# Reshaping a nanobody against an archaeal riboflavin kinase

The surface this nanobody covered on an archaeal riboflavin kinase brought together a stretch of helix, several strand segments and neighboring loops. Leucines, isoleucines and valines lay there alongside aspartates and a few basic side chains.

The target sequence: MWSHSSVLYNPHEIQVLKHLAMDGAMEDFIPVSSGELGRELGLSQQTASRRILDLLDKGLIQRELGARRQLIRLTEDGMKALQTEYADYVSIFEVRDRVSLRGTVVSGLGEGRYYIEQNGYREQFRRLLDMDPFVGTLNIRLAGEDRGKVQLLRRSTGIPMRGFTQGSRTFGAVKAFNALLGDIRCAVVMPQRSHHMDTIEIISEHQLRKLLDIHDGDVVELHVILRTPI

The starting nanobody: QVQLVESGGGLVQAGGSLRLSCAASGSTVSNSVTGWYRQAPGKQRELVAAILKDGSTYYADSVKGRFTISRDNAKNTVYLQMNSLKPGDTAVYYCNLIEKVRGLLVFYWGQGTQVTVSS

Computed backbone of the complex, before any changes:
Amino acid sequence: MWSHSSVLYNPHEIQVLKHLAMDGAMEDFIPVSSGELGRELGLSQQTASRRILDLLDKGLIQRELGARRQLIRLTEDGMKALQTEYADYVSIFEVRDRVSLRGTVVSGLGEGRYYIEQNGYREQFRRLLDMDPFVGTLNIRLAGEDRGKVQLLRRSTGIPMRGFTQGSRTFGAVKAFNALLGDIRCAVVMPQRSHHMDTIEIISEHQLRKLLDIHDGDVVELHVILRTPI
Amino acid sequence: QVQLVESGGGLVQAGGSLRLSCAASGSTVSNSVTGWYRQAPGKQRELVAAILKDGSTYYADSVKGRFTISRDNAKNTVYLQMNSLKPGDTAVYYCNLIEKVRGLLVFYWGQGTQVTVSS
């Protein structure tokens, strides 16, 4: 079963991944010499070679053999490691009690509607968010620099909502964040068991697509309010 | 640049009426979602009424049947007719216009006009 505890990366793993990414390994396979990598990072060739093997073993990079040098690219997991590091710096330097997200409106598969209409969640929306939401979600796909902010939300406490059982079906825990789309009050809802998605779901008392004349492909900016620990 | 100028606020007795106006420049109200929001002291700004591009309207439950939003495209102006006013309608009323700029939703605001309803 997938665990959602914090993933801790070795500091030297982040250092090597960052160096490779700055050399272009997020976009393409690049040639890498363990000797040159070692010189750039103040390491022996043997140590640099071992760190490459450690990253391969953890699935953070992928490697192909070239005629003279290995060819290296970051995997999705390697990019996610850097995005998590980026989210920490965003927390340090930007707004501590809120975050701005920009994303593109996409169609959902109706899954959000199914969950929002369940009484077990609706009672919690009324009690914890003071919200009686329109039955449906607005889905936005985050891109570029804002993808790392999904990890920031996942690491944040938010407003926890308990799972429940209704009939023979079990519904999972969810966390929510108060948010504003413009000055329109809404909320982000995130299942505790996340799948590696770059999409977030938004609820509101209003049918946002109709009220704001929103269509697939439109770009929206969302201001999410984080709970600050006291 | 888009500018919104509200007018028509003031002091009125409960049960009375006021008509708010919002003159827009730099954008066209007929091609935009426009509306009225209000903010009472210590409360969050809330949507009161909106008029969509197609002319359809939205009203908050607290004002349905009492308030009417309309627009005059020739004057590039949006109106809020407020009837049967209650002390709970006391707030600063803001005009709003929503425009898409290169696919991004952008919200424009007026300076606000005070409405005070005495008992």
């Amino acid at each position: 079963m997938w665990s959602h505890s914090s993933v801790l990366y070795n500091p030297h793993e982040i250092q090597v991944l960052k160096h490779l990414a700055m050399d272009g390994a997020m976009e393409d396979f690049i040639p890498v010499s363990s000797g040159e990598l070692g010189r750039e990072l103040g390491l022996s060739q043997q140590t640099a070679s071992r760190r490459i093997l450690d990253l391969l073993d953890k699935g953070l990079i992928q490697r192909e053999l070239g005629a003279r040098r290995q060819l290296i690219r970051l995997t999705e997991d390697g990019m996610k490691a850097l995005q998590t590091e980026y989210a920490d710096y965003v927390s340090i330097f930007e707004v501590r009690d809120r975050v701005s997200l920009r994303g593109t409106v996409v169609s959902g598969l109706g899954e959000g509607r199914y969950y929002i209409e369940q009484n077990g969640y609706r009672e919690q929306f009324r009690r914890l968010l003071d919200m009686d939401p329109f039955v449906g979600t607005l889905n936005i796909r985050l891109a570029g620099e804002d993808r790392g902010k999904v990890q920031l939300l996942r690491r944040s406490t938010g407003i926890p909502m308990r799972g429940f059982t209704q009939g023979s079906r079990t519904f999972g825990a969810v966390k929510a964040f108060n948010a504003l789309l413009g000055d329109i009050r809404c909320a982000v809802v995130m299942p505790q068991r996340s799948h590696h998605m770059d999409t977030i779901e938004i609820i509101s008392e209003h049918q946002l697509r109709k009220l704001l004349d929103i269509h697939d492909g439109d770009v929206v900016e969302l201001h999410v309010i984080l709970r600050t620990p006291i | 640049q888009v500018q919104l100028v509200e007018s028509g606020g003031g002091l009125v007795q409960a049960g009375g009426s006021l008509r708010l106006s919002c003159a827009a420049s730099g954008s066209t109200v007929s091609n935009s979602v426009t509306g009225w929001y209000r903010q009472a002291p210590g409360k969050q700004r809330e949507l009161v009424a909106a008029i969509l591009k197609d002319g359809s309207t939205y009203y908050a439950d607290s004002v349905k049947g009492r308030f009417t939003i309309s627009r005059d495209n020739a004057k590039n102006t949006v109106y809020l007719q407020m009837n049967s006013l209650k002390p709970g309608d006391t707030a600063v009323y803001y005009c709003n216009l929503i425009e898409k700029v290169r696919g991004l939703l952008v919200f424009y605001w007026g300076q606000g006009t005070q409405v005070t309803v005495s008992s």

All structures and binding effects described here were computed, and none was measured. Residues are numbered sequentially along each chain, without an antibody numbering scheme.

In the starting model, the nanobody met the target through its CDR2 and CDR3 loops and the framework residues Tyr37, Arg45, Leu47 and Trp109. In each round, a script made one replacement in the best design so far, called the reference.

Round 1. With Leu104Ile in place, the nanobody was predicted to roughly match the reference as a binder. The CDR3 leucine had rested against the target's Arg102 and Val219, while isoleucine reached only Val219. Nonpolar contact with the arginine apparently counted for little. The reference kept its leucine.

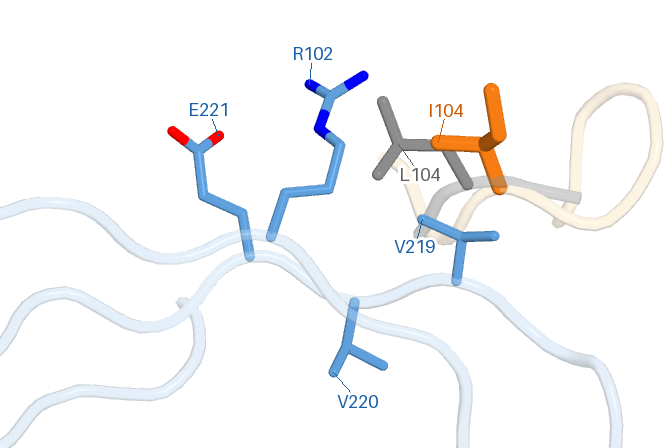
Leu104Ile, with the old side chain in gray, the new one in orange, and the target's Arg102, Val219, Val220 and Glu221 in blue. The close-ups each come from a single predicted structure, whose polar contacts are dashed; the description keeps to bonds found in a majority of the models.

Round 2. Lys53Val was computed to be favorable for binding and became the new reference. This CDR2 position gave up a salt bridge to the target's Asp213 but still lay against it. The binder's Lys100 picked up a salt bridge to that aspartate, and its Val33 and Leu47 gained contacts with the target's Leu212 and Ile184, respectively. Those gains may have outweighed losses at the binder's Tyr58, which no longer hydrogen-bonded to the target's His206 or touched Leu211.

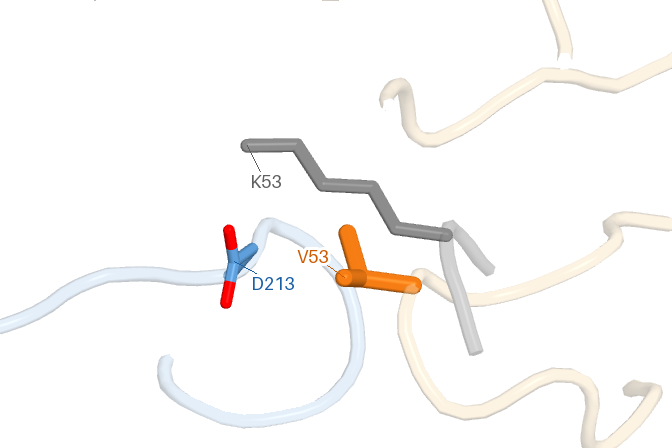
Lys53Val beside the target's Asp213.

Round 3. As for Leu105Val, the modelled variant bound much like the reference and was not kept. Valine preserved this CDR3 position's backbone hydrogen bond to the target's Val219 and its contact with Val220, but fell short of Leu212 and Ile214. Among several shifts elsewhere, the binder's Ile98 settled against the target's Leu212, possibly making up for the shorter side chain.

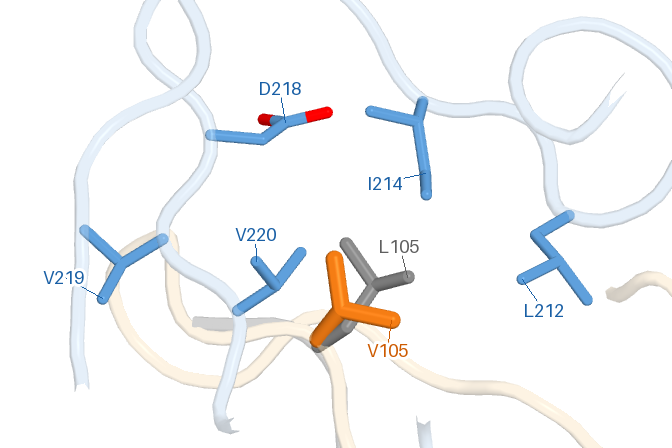
Leu105Val with the target's Leu212, Ile214, Val219 and Val220.

Round 4. For the Lys100Leu variant, predicted binding deteriorated sharply, and the lysine stayed. From CDR3, it had formed salt bridges with the target's Asp213 and Asp218, plus hydrogen bonds to His215 and the backbone of Asp213. A leucine side chain can do none of this, which probably explains why the variant could not be placed reliably on the target.

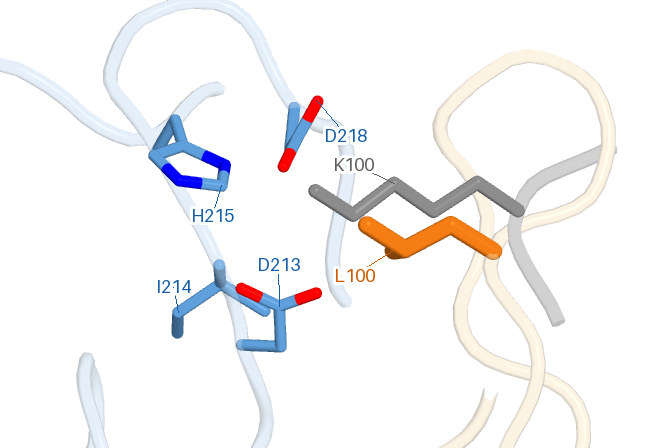
Lys100Leu with the target's Asp213, Ile214, His215 and Asp218.

Round 5. The Leu52Ser change seemed to do little to predicted binding, so the reference stood. The CDR2 leucine had leaned on the target's Lys210 and Leu211, whereas serine hydrogen-bonded to the backbone of Lys210. The binder's Tyr58 also regained contact with the target's Leu211, while its Leu47 parted from the target's Ile184. The gains and losses appeared to cancel.

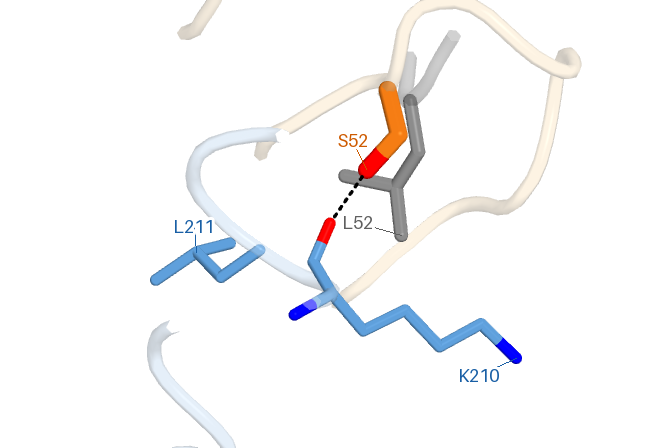
Leu52Ser next to the target's Lys210 and Leu211.

Round 6. Asp54Ser was a predicted loss for binding and was dropped. The CDR2 aspartate had only grazed the target's Lys210, and serine found no lasting partner. The binder's Tyr58 recovered a hydrogen bond, but its Val53 lost contact with the target's Asp213, and its Lys100 lost the salt bridge to that residue. The binder's aspartate may have helped indirectly, by shaping the loop or attracting the target's lysine from a distance.

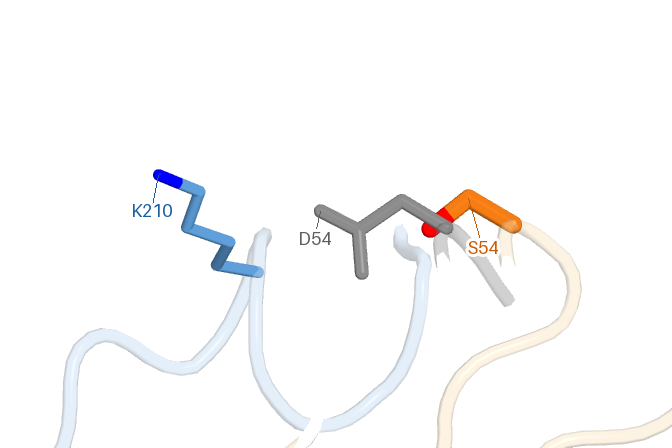
Asp54Ser near the target's Lys210.

Round 7. Had Phe107Gln gone ahead, it would have left the reference the far better binder, according to the prediction, so it was set aside. The CDR3 phenylalanine had lain against the target's Leu181, Gly182 and Leu212. With glutamine, no convincing bound arrangement emerged. A flexible polar amide was presumably a poor substitute for a broad aromatic ring on this nonpolar patch.

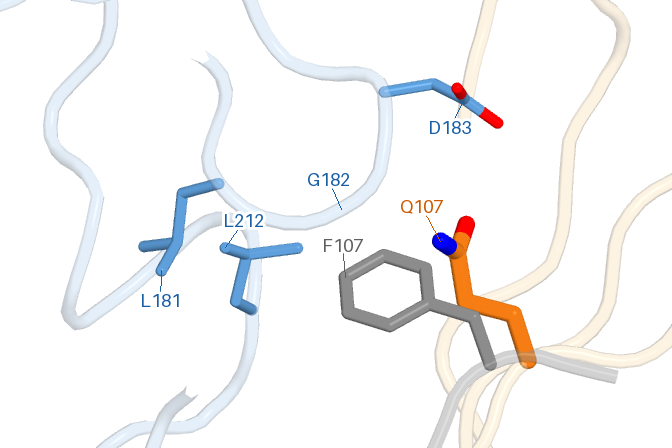
Phe107Gln with the target's Leu181, Gly182, Asp183 and Leu212.

Round 8. Tyr58Leu was unfavorable for modelled binding, and tyrosine was retained. Its ring, in CDR2, had rested on the target's His206, while leucine merely brushed Leu211. Other contacts shifted both ways, including the loss of the salt bridge between the binder's Arg45 and the target's Asp183. The ring's reach and flat face may have helped seat the nanobody.

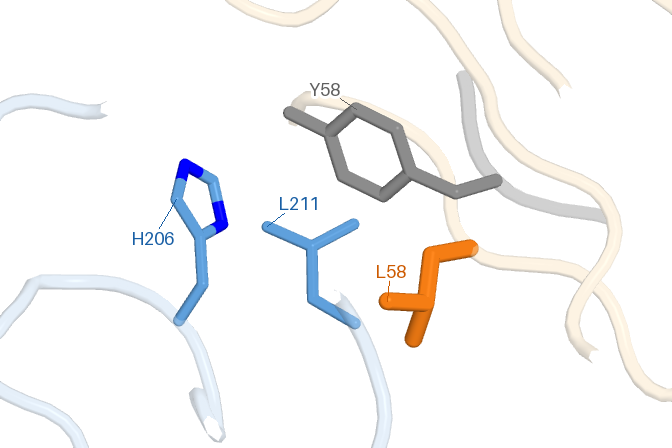
Tyr58Leu with the target's His206 and Leu211.

Round 9. As for Leu104Glu, the variant was predicted to bind more tightly and became the reference. Glutamate kept the leucine's contact with the target's Val219 and turned simple packing against Arg102 into a salt bridge. Together with the neutral result for isoleucine, this suggested that the arginine was more useful as a charge partner than as a surface to lean on.

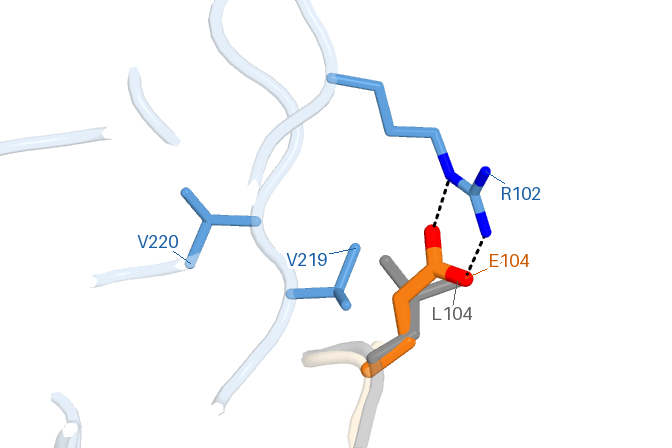
Leu104Glu with the target's Arg102, Val219 and Val220.

Round 10. The Ile98Ala change seemed to help predicted binding and was carried forward. Both the old and new CDR3 side chains made only glancing contact with the target's Leu212, so the contacts did not explain the improvement.

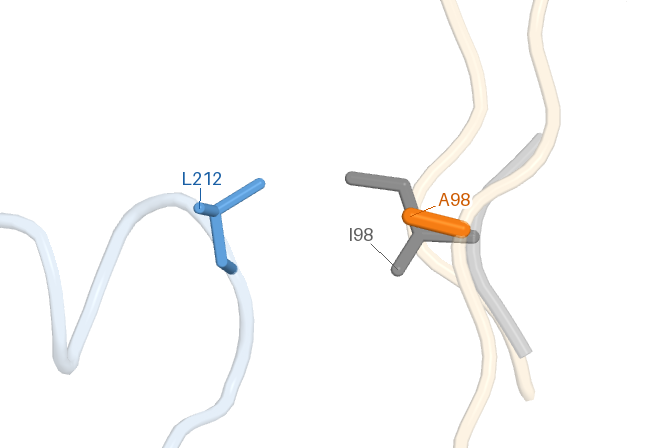
Ile98Ala near the target's Leu212.

Round 11. For Lys100Leu, tried again on the updated reference, expected binding fell steeply, and the replacement was discarded. The lysine had still been engaging the target's Asp213, His215 and Asp218, and without it the model again gave no dependable complex. The intervening replacements had apparently not eased the need for a positive, hydrogen-bonding group here.

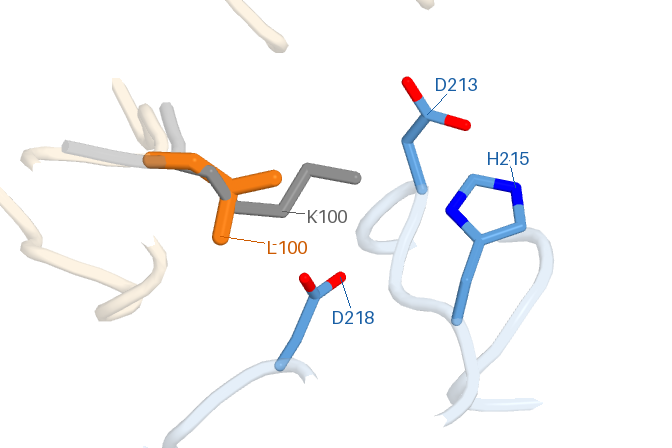
Lys100Leu beside the target's Asp213, His215 and Asp218.

Round 12. Ser56Asp was binding-neutral in the prediction and was not adopted. The CDR2 serine had scarcely reached the target's Lys210, whereas aspartate lay against it and formed a salt bridge. Charged groups must shed some water to pair, and here that cost may have offset the attraction.

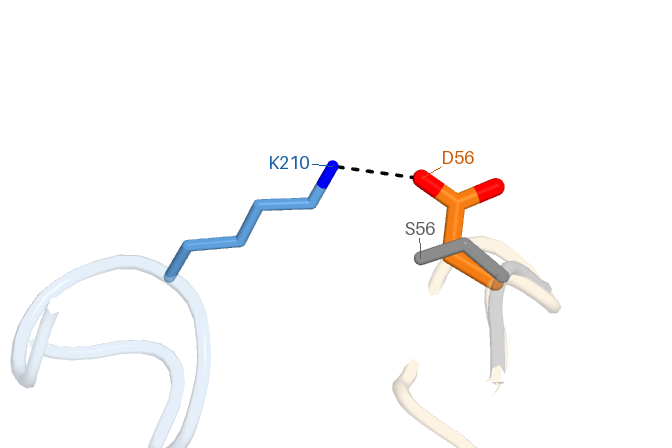
Ser56Asp beside the target's Lys210.

Round 13. With Val33Thr, the nanobody was expected to about equal the reference, which stayed unchanged. The CDR1 valine had touched the target's Leu212. Threonine, similar in shape but carrying a hydroxyl, instead met Leu211 and hydrogen-bonded to its backbone, while the binder's Leu47 lost touch with the target's Ile184. As at binder position 52, trading some packing for a hydrogen bond seemed an even exchange.

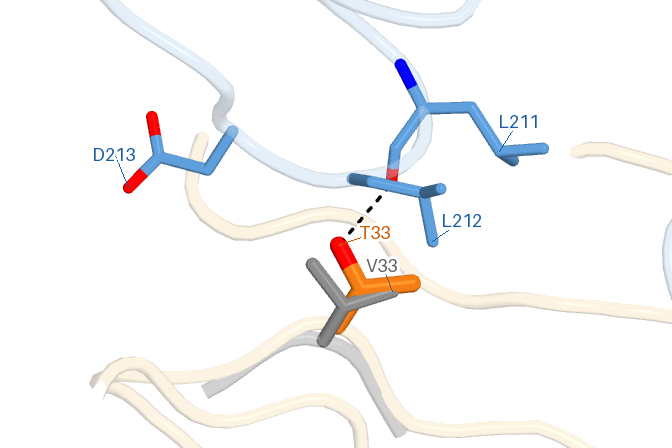
Val33Thr with the target's Leu211, Leu212 and Asp213.

Round 14. Leu105Val, repeated on the current reference, was computed to be strongly unfavorable for binding and was rejected. As in round 3, valine held on to the target's Val219 and Val220 but lost Leu212 and Ile214. This time, however, the binder had alanine at position 98, where isoleucine had earlier moved against the target's Leu212. Losing that backup could explain the different outcome, although the reference had also acquired Glu104 in between.

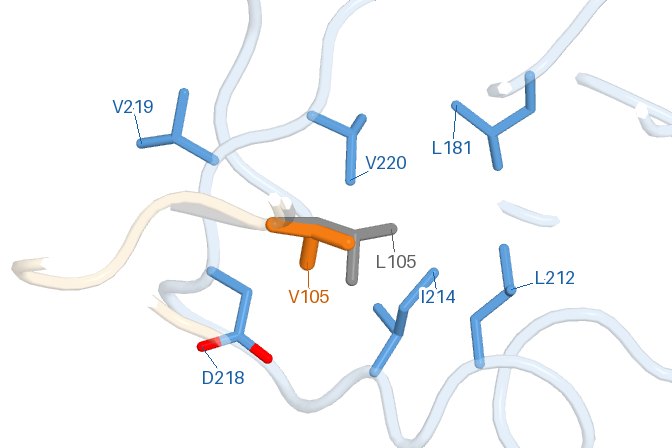
Leu105Val with the target's Leu181, Leu212, Ile214, Val219 and Val220.

Round 15. As for Gly103Ala, predicted binding was about the same as for the reference, and glycine remained. Either residue at this CDR3 position made a backbone-to-backbone hydrogen bond with the target's Val219. That bond needs no side chain, and there appeared to be room for the added methyl group.

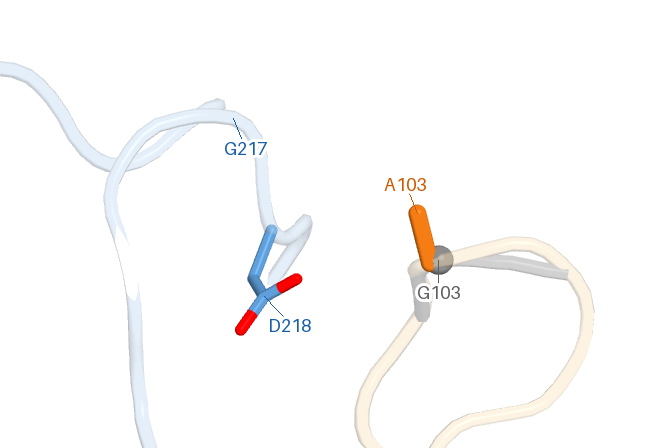
Gly103Ala near the target's Gly217 and Asp218.

The best design overall carried Lys53Val/Ile98Ala/Leu104Glu. It was predicted to bind far better than the starting nanobody, and its interface was modelled with confidence.

The final sequence: QVQLVESGGGLVQAGGSLRLSCAASGSTVSNSVTGWYRQAPGKQRELVAAILVDGSTYYADSVKGRFTISRDNAKNTVYLQMNSLKPGDTAVYYCNLAEKVRGELVFYWGQGTQVTVSS

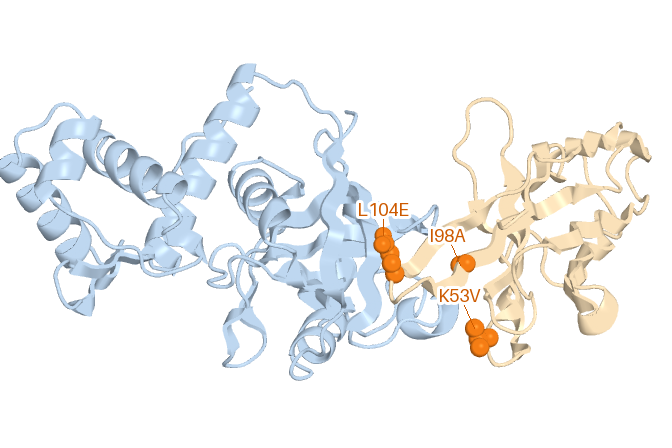
The final complex, with the target in pale blue, the nanobody in pale orange, and the binder's Val53, Ala98 and Glu104 side chains as orange spheres.

Against this target, the predictions favored an interface carried by CDR3. They called for lysine at binder position 100 to meet the target's Asp213 and Asp218, and for large nonpolar side chains, Leu105 and Phe107, to cover the patch around the target's Leu212. Beside the backbone hydrogen bonds to the target's Val219, they preferred glutamate at binder position 104, facing the target's Arg102. Elsewhere on the binder, they favored valine at 53, aspartate at 54, an aromatic tyrosine at 58 and a small alanine at 98. The framework also made contacts, but was never varied.

The predictions argued against removing the binder's charge at 54 or 100, replacing its rings at 58 or 107, and shortening Leu105 in a design with alanine at 98. New polar contacts from positions 33, 52 and 56 were tolerated, but an extra hydrogen bond or salt bridge did not by itself mean tighter predicted binding.